# Nanobody variants against a stress-response A/B barrel protein

The target was a bacterial stress-response A/B barrel domain-containing protein.

Target sequence: MIRHCVFIRFKPTISPAYKAELFNEIDSLKDRLPGMAAVHIGTNVSPEEGMDKGFGDGFIVDFEDSFSRDAYLADPEHRETGARLVAAAEGGIAGILVYDLETDD

Starting nanobody, numbered sequentially: EVQLVESGGGVVQPGGSLRLSCAASGFLHGDPMMYWYRQAAGIERELIATINSKGSANYVDSVKGRFTISRDNSENTMYLQMNSLRAEDTGLYYCARIDGPFFPADYWGQGTLVTVSS

Folding the sequences together gives this model.
Amino acid sequence: MIRHCVFIRFKPTISPAYKAELFNEIDSLKDRLPGMAAVHIGTNVSPEEGMDKGFGDGFIVDFEDSFSRDAYLADPEHRETGARLVAAAEGGIAGILVYDLETDD
Amino acid sequence: EVQLVESGGGVVQPGGSLRLSCAASGFLHGDPMMYWYRQAAGIERELIATINSKGSANYVDSVKGRFTISRDNSENTMYLQMNSLRAEDTGLYYCARIDGPFFPADYWGQGTLVTVSS
């Protein structure tokens, strides 16, 4: 299993409604893309202040395998939503942290 | 402008082999993920193989064990070695270069035709 982690420093002008819109677009891809098992959306609830480096919002996608993750990355709808995420992020791609974990389950 | 040119397609008997090449030119940025797709007549383009900058590869189940993707970053060239070809492998094969999930530009080749027939 691949856990595709995406954490975002949004610009301060981005509304909670627009954040939800973008994240719901990512979530909806699981209805169409094979091997996209789950999407976990949220804000940072860690009590460890100052440790998130401003990346207060994000999502995690669970993929069955690396091929499913690669197909998601190449999907045109994902790429369009991704471009809007970059535009909404503080400093563009500097405000987006991507980290993929490979797990046994 | 980035350009991708596929080559190596042709007519081959079932069980035969072909090696496809995808040469990239123009202003190339980094060593992005590279992709092979194929398209049979009347069907949507199918992603069949991926390779990352470090040479790690992934395949759709229908080609696992028969096809091998590789890359030579110094030559900006990607390859697809196709073995044990079957009639269902017939189609137009495209390479693609995607310069990251957050850049809008995608680059595609024109395609190279593979025909598997006796």
């Amino acid at each position: 299993m691949i856990r595709h982690c995406v954490f975002i420093r949004f610009k301060p002008t981005i509304s909670p409604a627009y954040k939800a819109e973008l994240f719901n677009e990512i979530d909806s891809l699981k209805d169409r893309l094979p091997g996209m098992a789950a999407v976990h959306i949220g804000t940072n609830v860690s009590p460890e202040e100052g440790m998130d480096k401003g990346f207060g919002d994000g999502f995690i996608v669970d993929f069955e395998d690396s091929f499913s993750r690669d197909a998601y990355l190449a999907d045109p709808e994902h790429r369009e939503t991704g471009a809007r995420l970059v535009a909404a992020a503080e400093g563009g791609i500097a405000g987006i942290l991507v980290y993929d974990l490979e797990t046994d389950d | 402008e980035v350009q991708l040119v596929e080559s190596g397609g042709g007519v081959v008997q079932p069980g035969g082999s072909l090696r496809l090449s995808c040469a990239a030119s123009g202003f190339l940025h980094g060593d992005p993920m590279m992709y092979w797709y194929r398209q049979a007549a009347g069907i949507e383009r199918e992603l069949i193989a991926t390779i990352n900058s470090k040479g790690s590869a992934n395949y759709v189940d229908s080609v696992k064990g028969r096809f091998t993707i590789s890359r030579d970053n110094s030559e900006n060239t990607m390859y697809l070695q196709m073995n044990s070809l079957r009639a269902e492998d017939t189609g137009l094969y495209y390479c693609a270069r995607i310069d990251g999930p957050f850049f809008p530009a995608d680059y595609w080749g024109q395609g190279t035709l593979v025909t598997v027939s006796s």

Nothing was measured in the laboratory: all structures and effects on binding were computed predictions.

## 1. T50R, P101K and F102N

In the starting binder, T50 of CDR2 hydrogen-bonded to target D70. In CDR3, P101 had no stable partner and F102 lay against target V86 and I93. T50R, P101K and F102N together brought a large predicted loss. The mutant could not be placed reliably on the target, and no single mutation could be blamed.

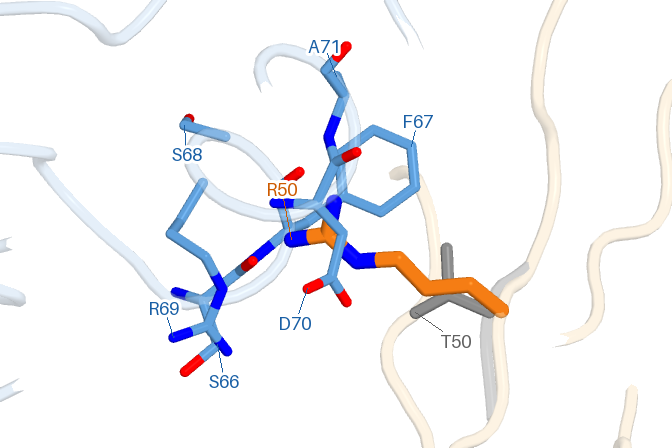
T50R laid onto the starting pose near target F67, R69 and D70, with the old side chain gray, the new one orange and target residues blue. These views use one predicted model apiece and draw its polar contacts as dashes; the text goes by what most predictions agree on, which may be fewer bonds.

## 2. Y59M and F102M

Y59M altered a CDR2 residue that grazed target F67, and F102M replaced the ring against target V86 and I93. Predicted binding was essentially unchanged, so the start remained the incumbent. M59 still grazed F67, and M102 kept only I93. New contacts from binder P101 to target V86, and from the binder's D99 backbone to target R79, may have compensated.

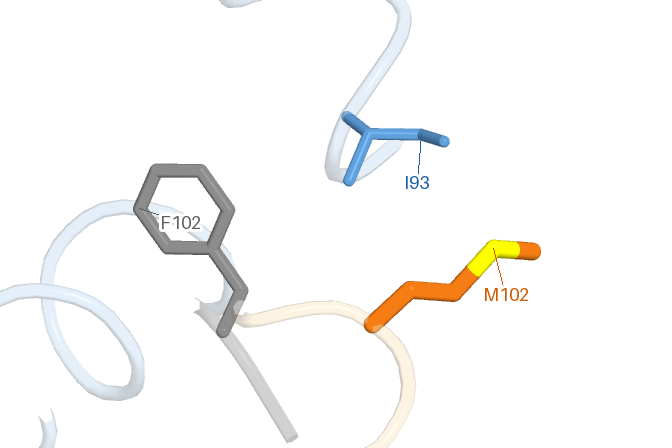
F102M beside target I93, with the old binder laid onto the new pose.

## 3. A105G

A105G removed a CDR3 methyl group from a residue that only brushed target R79. The predicted effect was neutral, and the mutation was not kept. Glycine brushed R79 too, suggesting a peripheral position, although binder T50 gained contact with target F67.

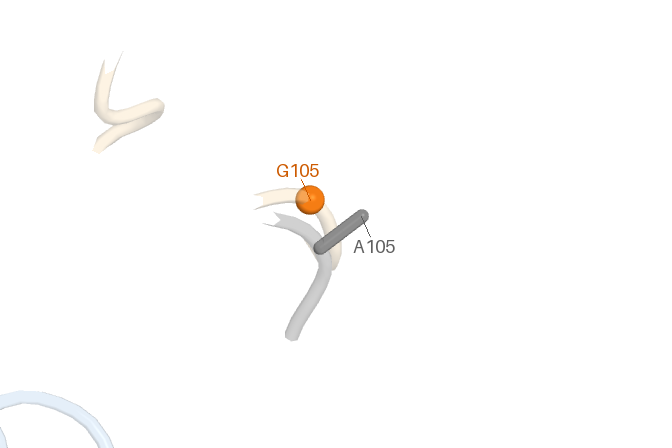
A105G, with no target residue close enough to be drawn.

## 4. N58A and I98L

N58A removed a CDR2 amide that touched target S66 and F67 and hydrogen-bonded to D70. I98L reshaped a CDR3 side chain lying against target A74 and R79. The predicted effect was positive, and this mutant became the incumbent.

A58 retained S66 and F67 without the hydrogen bond, and L98 retained A74. The binder's D99 backbone bonded to target R79, and its P101 reached target V86. A better fit may have outweighed the lost bond, but neither mutation was tested alone.

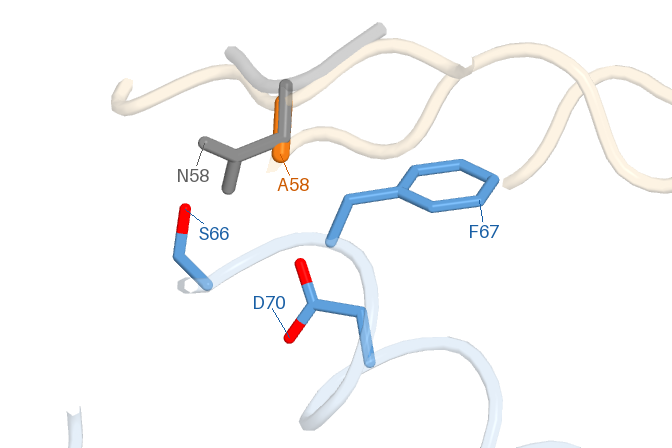
N58A beside target S66, F67 and D70.

## 5. P104L

P104L replaced a CDR3 proline that had no persistent target contact. The mutant was expected to be a weaker binder. L104 reached target A83, but binder F102 left target I93, and the recently gained D99 and P101 contacts disappeared. Removing proline's constraint may have rearranged the loop at a cost that new contacts did not repay.

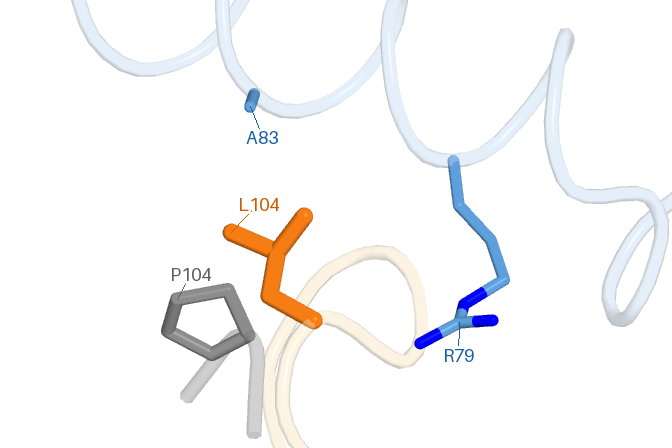
P104L beside target R79 and A83.

## 6. D106I

D106I removed the CDR3 aspartate that formed a salt bridge with target R79. The result was a predicted gain, and the mutation was carried forward. I106 rested against R79, binder Y35 hydrogen-bonded to the target's D70 backbone, and binder F102 reached target G82, though some other contacts lapsed. Arginine offers nonpolar surface as well as charge, and covering it may have been worth more than the salt bridge.

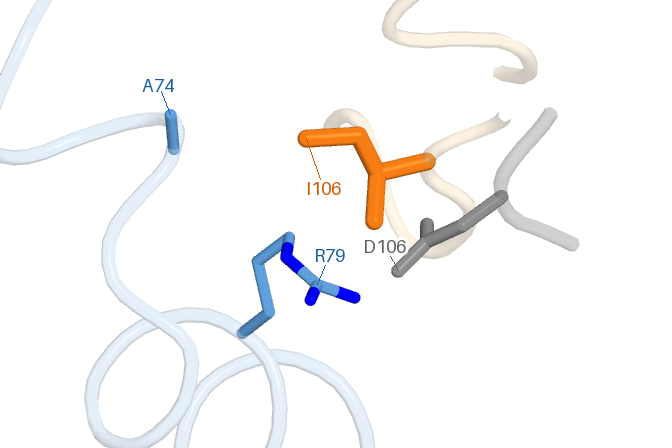
D106I beside target A74 and R79.

## 7. T50I, A58V and F103I

T50I removed the hydroxyl bonded to target D70, A58V enlarged the residue against target F67, and F103I replaced a CDR3 ring on target L73. The predicted effect was strongly negative. No dependable binding geometry emerged, so contacts could not explain the result.

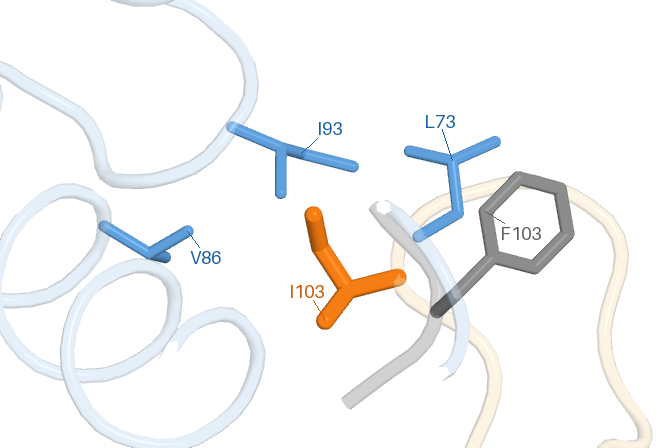
F103I beside target L73, V86 and I93.

## 8. L98V

L98V shortened the binder leucine lying against target L73 and A74. A predicted loss followed. The valine merely skimmed target R79, and binder Y35 lost its hold on target D70. Valine probably lacked the reach to cover this helical patch.

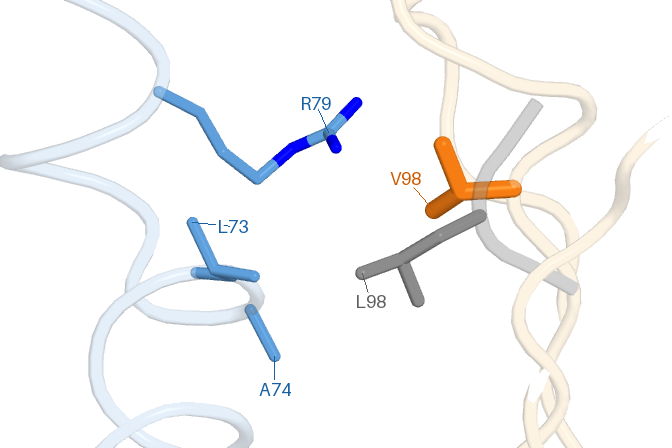
L98V beside target L73, A74 and R79.

## 9. A58V

A58V, now alone, changed the CDR2 alanine against target F67. This mutant was expected to be a far weaker binder. It had no trustworthy docked position, so A58V could have sufficed for the loss in mutant 7. Branching next to the backbone may have been hard to accommodate here.

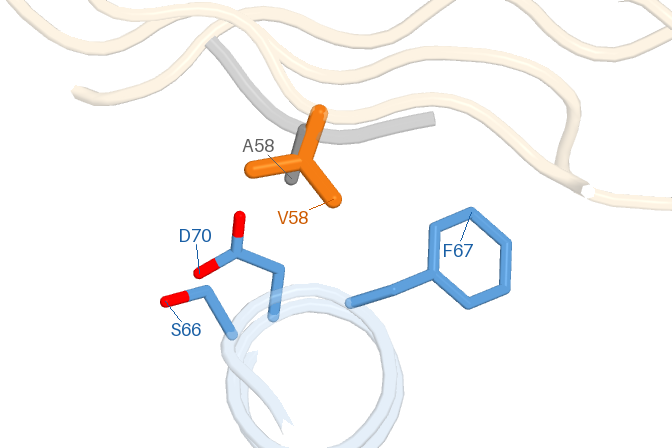
A58V beside target S66, F67 and D70.

## 10. F102Y

F102Y added a hydroxyl to the ring that by now sat among target G82, V86, I96 and V98. The predicted effect was negative. Y102 touched target I93 instead, while binder L98 gained target R79. The largely nonpolar patch between helix and strand may have fitted the longer, hydroxyl-tipped ring poorly.

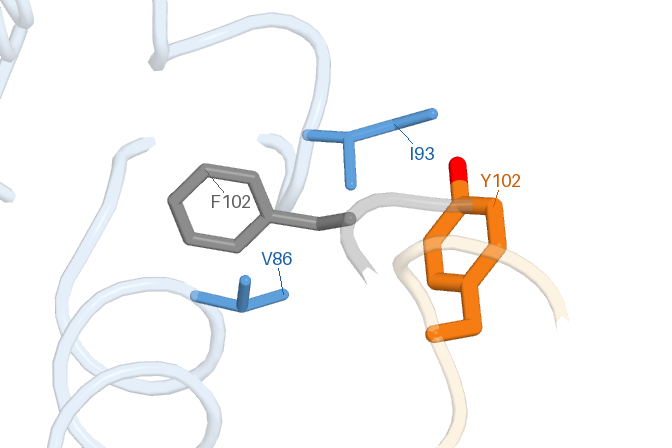
F102Y beside target V86 and I93, with the old binder laid onto the new pose.

## 11. Y35H

Y35H replaced the CDR1 tyrosine that contacted target D70 and A74 and bonded to the D70 backbone. It produced a predicted loss. Histidine made only glancing contact with both, probably being too short to preserve the bond.

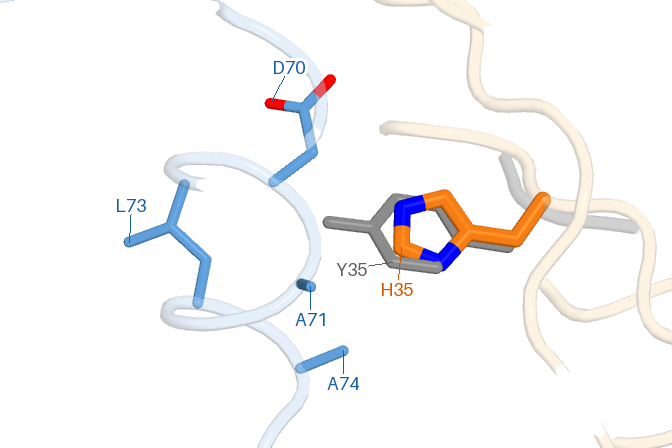
Y35H beside target D70, A71, L73 and A74.

## 12. P32N, Y35I and P104L

P32N changed a CDR1 proline without a stable partner, Y35I removed the tyrosine on target D70 and A74, and P104L replaced a proline whose backbone now bonded to target R79. The combination was expected to be a stronger binder and became the incumbent.

N32 made no lasting contact and I35 only brushed A74, but L104 spread across target G82, A83 and V86. That nonpolar packing plausibly helped. However, P104L alone had been unfavorable in an earlier background, so the credit belonged to the combination.

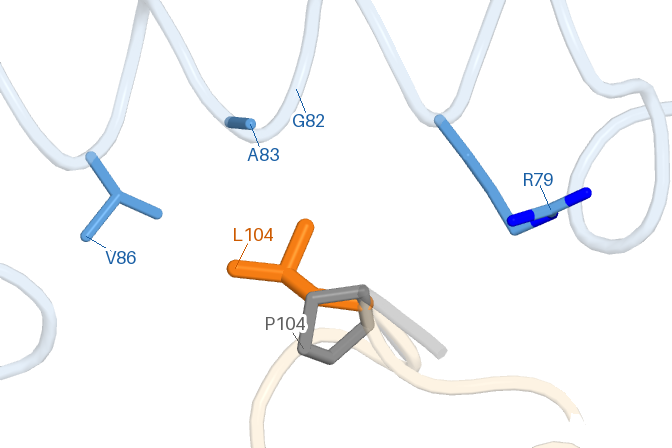
P104L beside target R79, G82, A83 and V86.

## 13. M33Y and Y59M

M33Y replaced the CDR1 methionine against target D70, and Y59M changed the tyrosine grazing target F67. Their predicted effect was negative. Y33 hydrogen-bonded to D70 and reached target L73, M59 stayed marginal, and binder L104 lost target V86. The bulkier ring may have shifted the binder, though its role was not isolated.

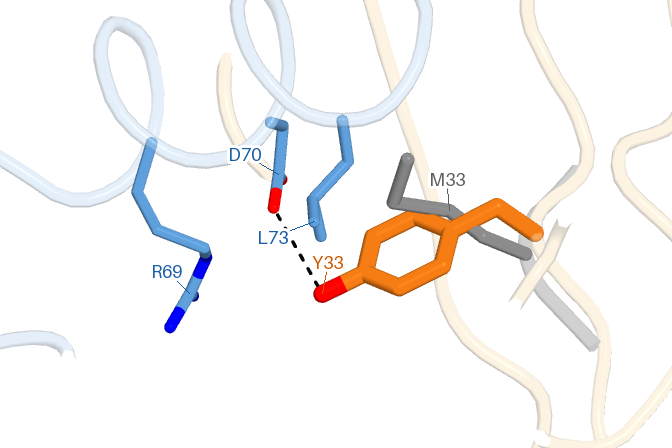
M33Y beside target R69, D70 and L73.

## 14. F102D

F102D put a carboxylate in place of the ring on target G82, V86, I96 and V98. Predicted binding stayed about level, and the incumbent was retained. D102 touched only target I93, while binder L104 traded target V86 for packing and a backbone hydrogen bond with R79. This rearrangement may have offset the missing ring.

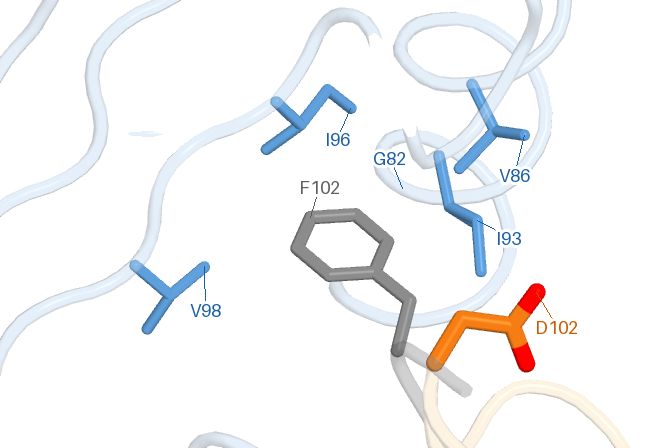
F102D beside target G82, V86, I93, I96 and V98.

## 15. A58R and Y59D

A58R and Y59D introduced charges into CDR2, where alanine touched target S66 and F67 and tyrosine grazed F67. The pair gave a predicted loss. R58 kept both contacts and hydrogen-bonded to S66, but approached target R69, suggesting charge repulsion. D59 remained peripheral. Since arginine could be placed here, size alone seemed unlikely to explain the valine result.

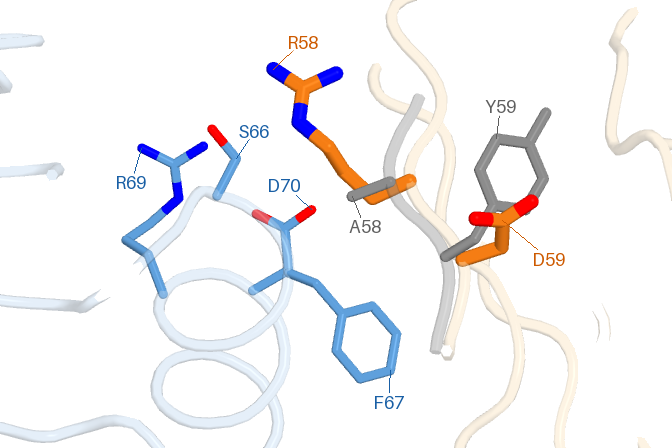
A58R and Y59D beside target S66, F67, R69 and D70.

## 16. P101R and F102D

P101R replaced the CDR3 proline now on target I93, while F102D again removed the ring on target G82, V86, I96 and V98. The predicted loss was large. R101 scarcely reached I93, D102 had no stable partner, and binder F103 moved from target L73 to R79, G82 and A83. Because F102D alone was neutral, P101R was implicated, perhaps through losing a proline that held the loop in shape.

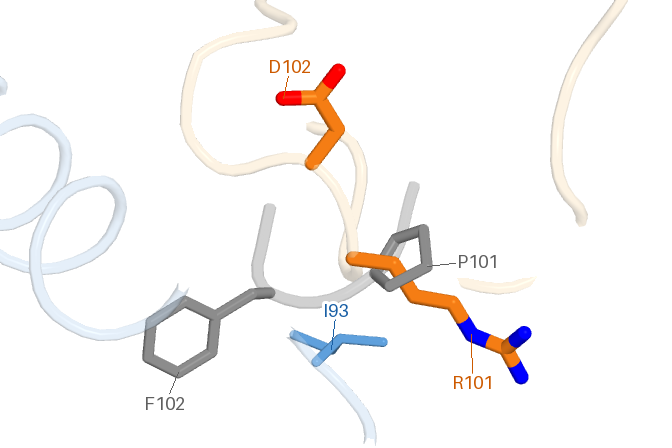
P101R and F102D beside target I93, with the old binder laid onto the new pose.

## 17. M33K, Y59V and L104F

M33K changed the residue against target D70, Y59V the one grazing target F67, and L104F the one spanning target G82, A83 and V86. A much weaker binder was expected. No credible complex was obtained, leaving the cause unresolved.

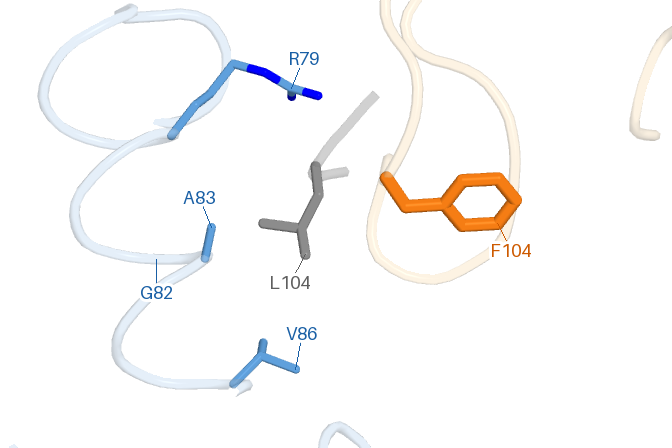
L104F beside target R79, G82, A83 and V86.

## What the predictions favored

Mutant 12 ranked highest and was expected to be a far stronger binder than the start, with a confidently modelled interface. It carried P32N, Y35I, N58A, I98L, P104L and D106I.

Final sequence: EVQLVESGGGVVQPGGSLRLSCAASGFLHGDNMMIWYRQAAGIERELIATINSKGSAAYVDSVKGRFTISRDNSENTMYLQMNSLRAEDTGLYYCARLDGPFFLAIYWGQGTLVTVSS

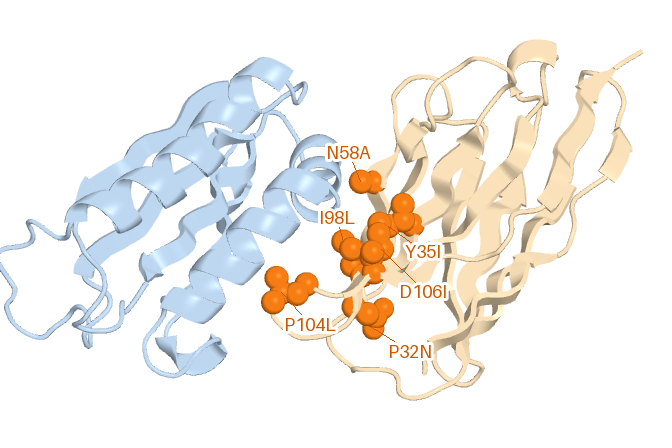
The final complex, with the target pale blue, the binder pale orange and side chains that differ from the start as orange spheres.

The predictions favored mostly nonpolar coverage of the target's helices. Binder L47, V60 and a small alanine at 58 surrounded target F67, while binder M33 and the hydrogen-bonding T50 met target D70. In CDR3, leucine at 98 covered target L73 and A74, assisted at L73 by binder F103, and isoleucine was preferred to aspartate at 106, against target R79. Binder P101, F102 and L104 covered the patch around target V86 and I93, although the ring at 102 was sometimes replaceable and leucine at 104 was favored only in combination.

The single mutations to avoid were valine at binder position 58 or 98, histidine at 35 and tyrosine at 102. Charged pairs at 58–59 and 101–102 were also disfavored, as were both combinations that replaced T50. An added hydrogen bond or a retained salt bridge did not by itself ensure stronger predicted binding.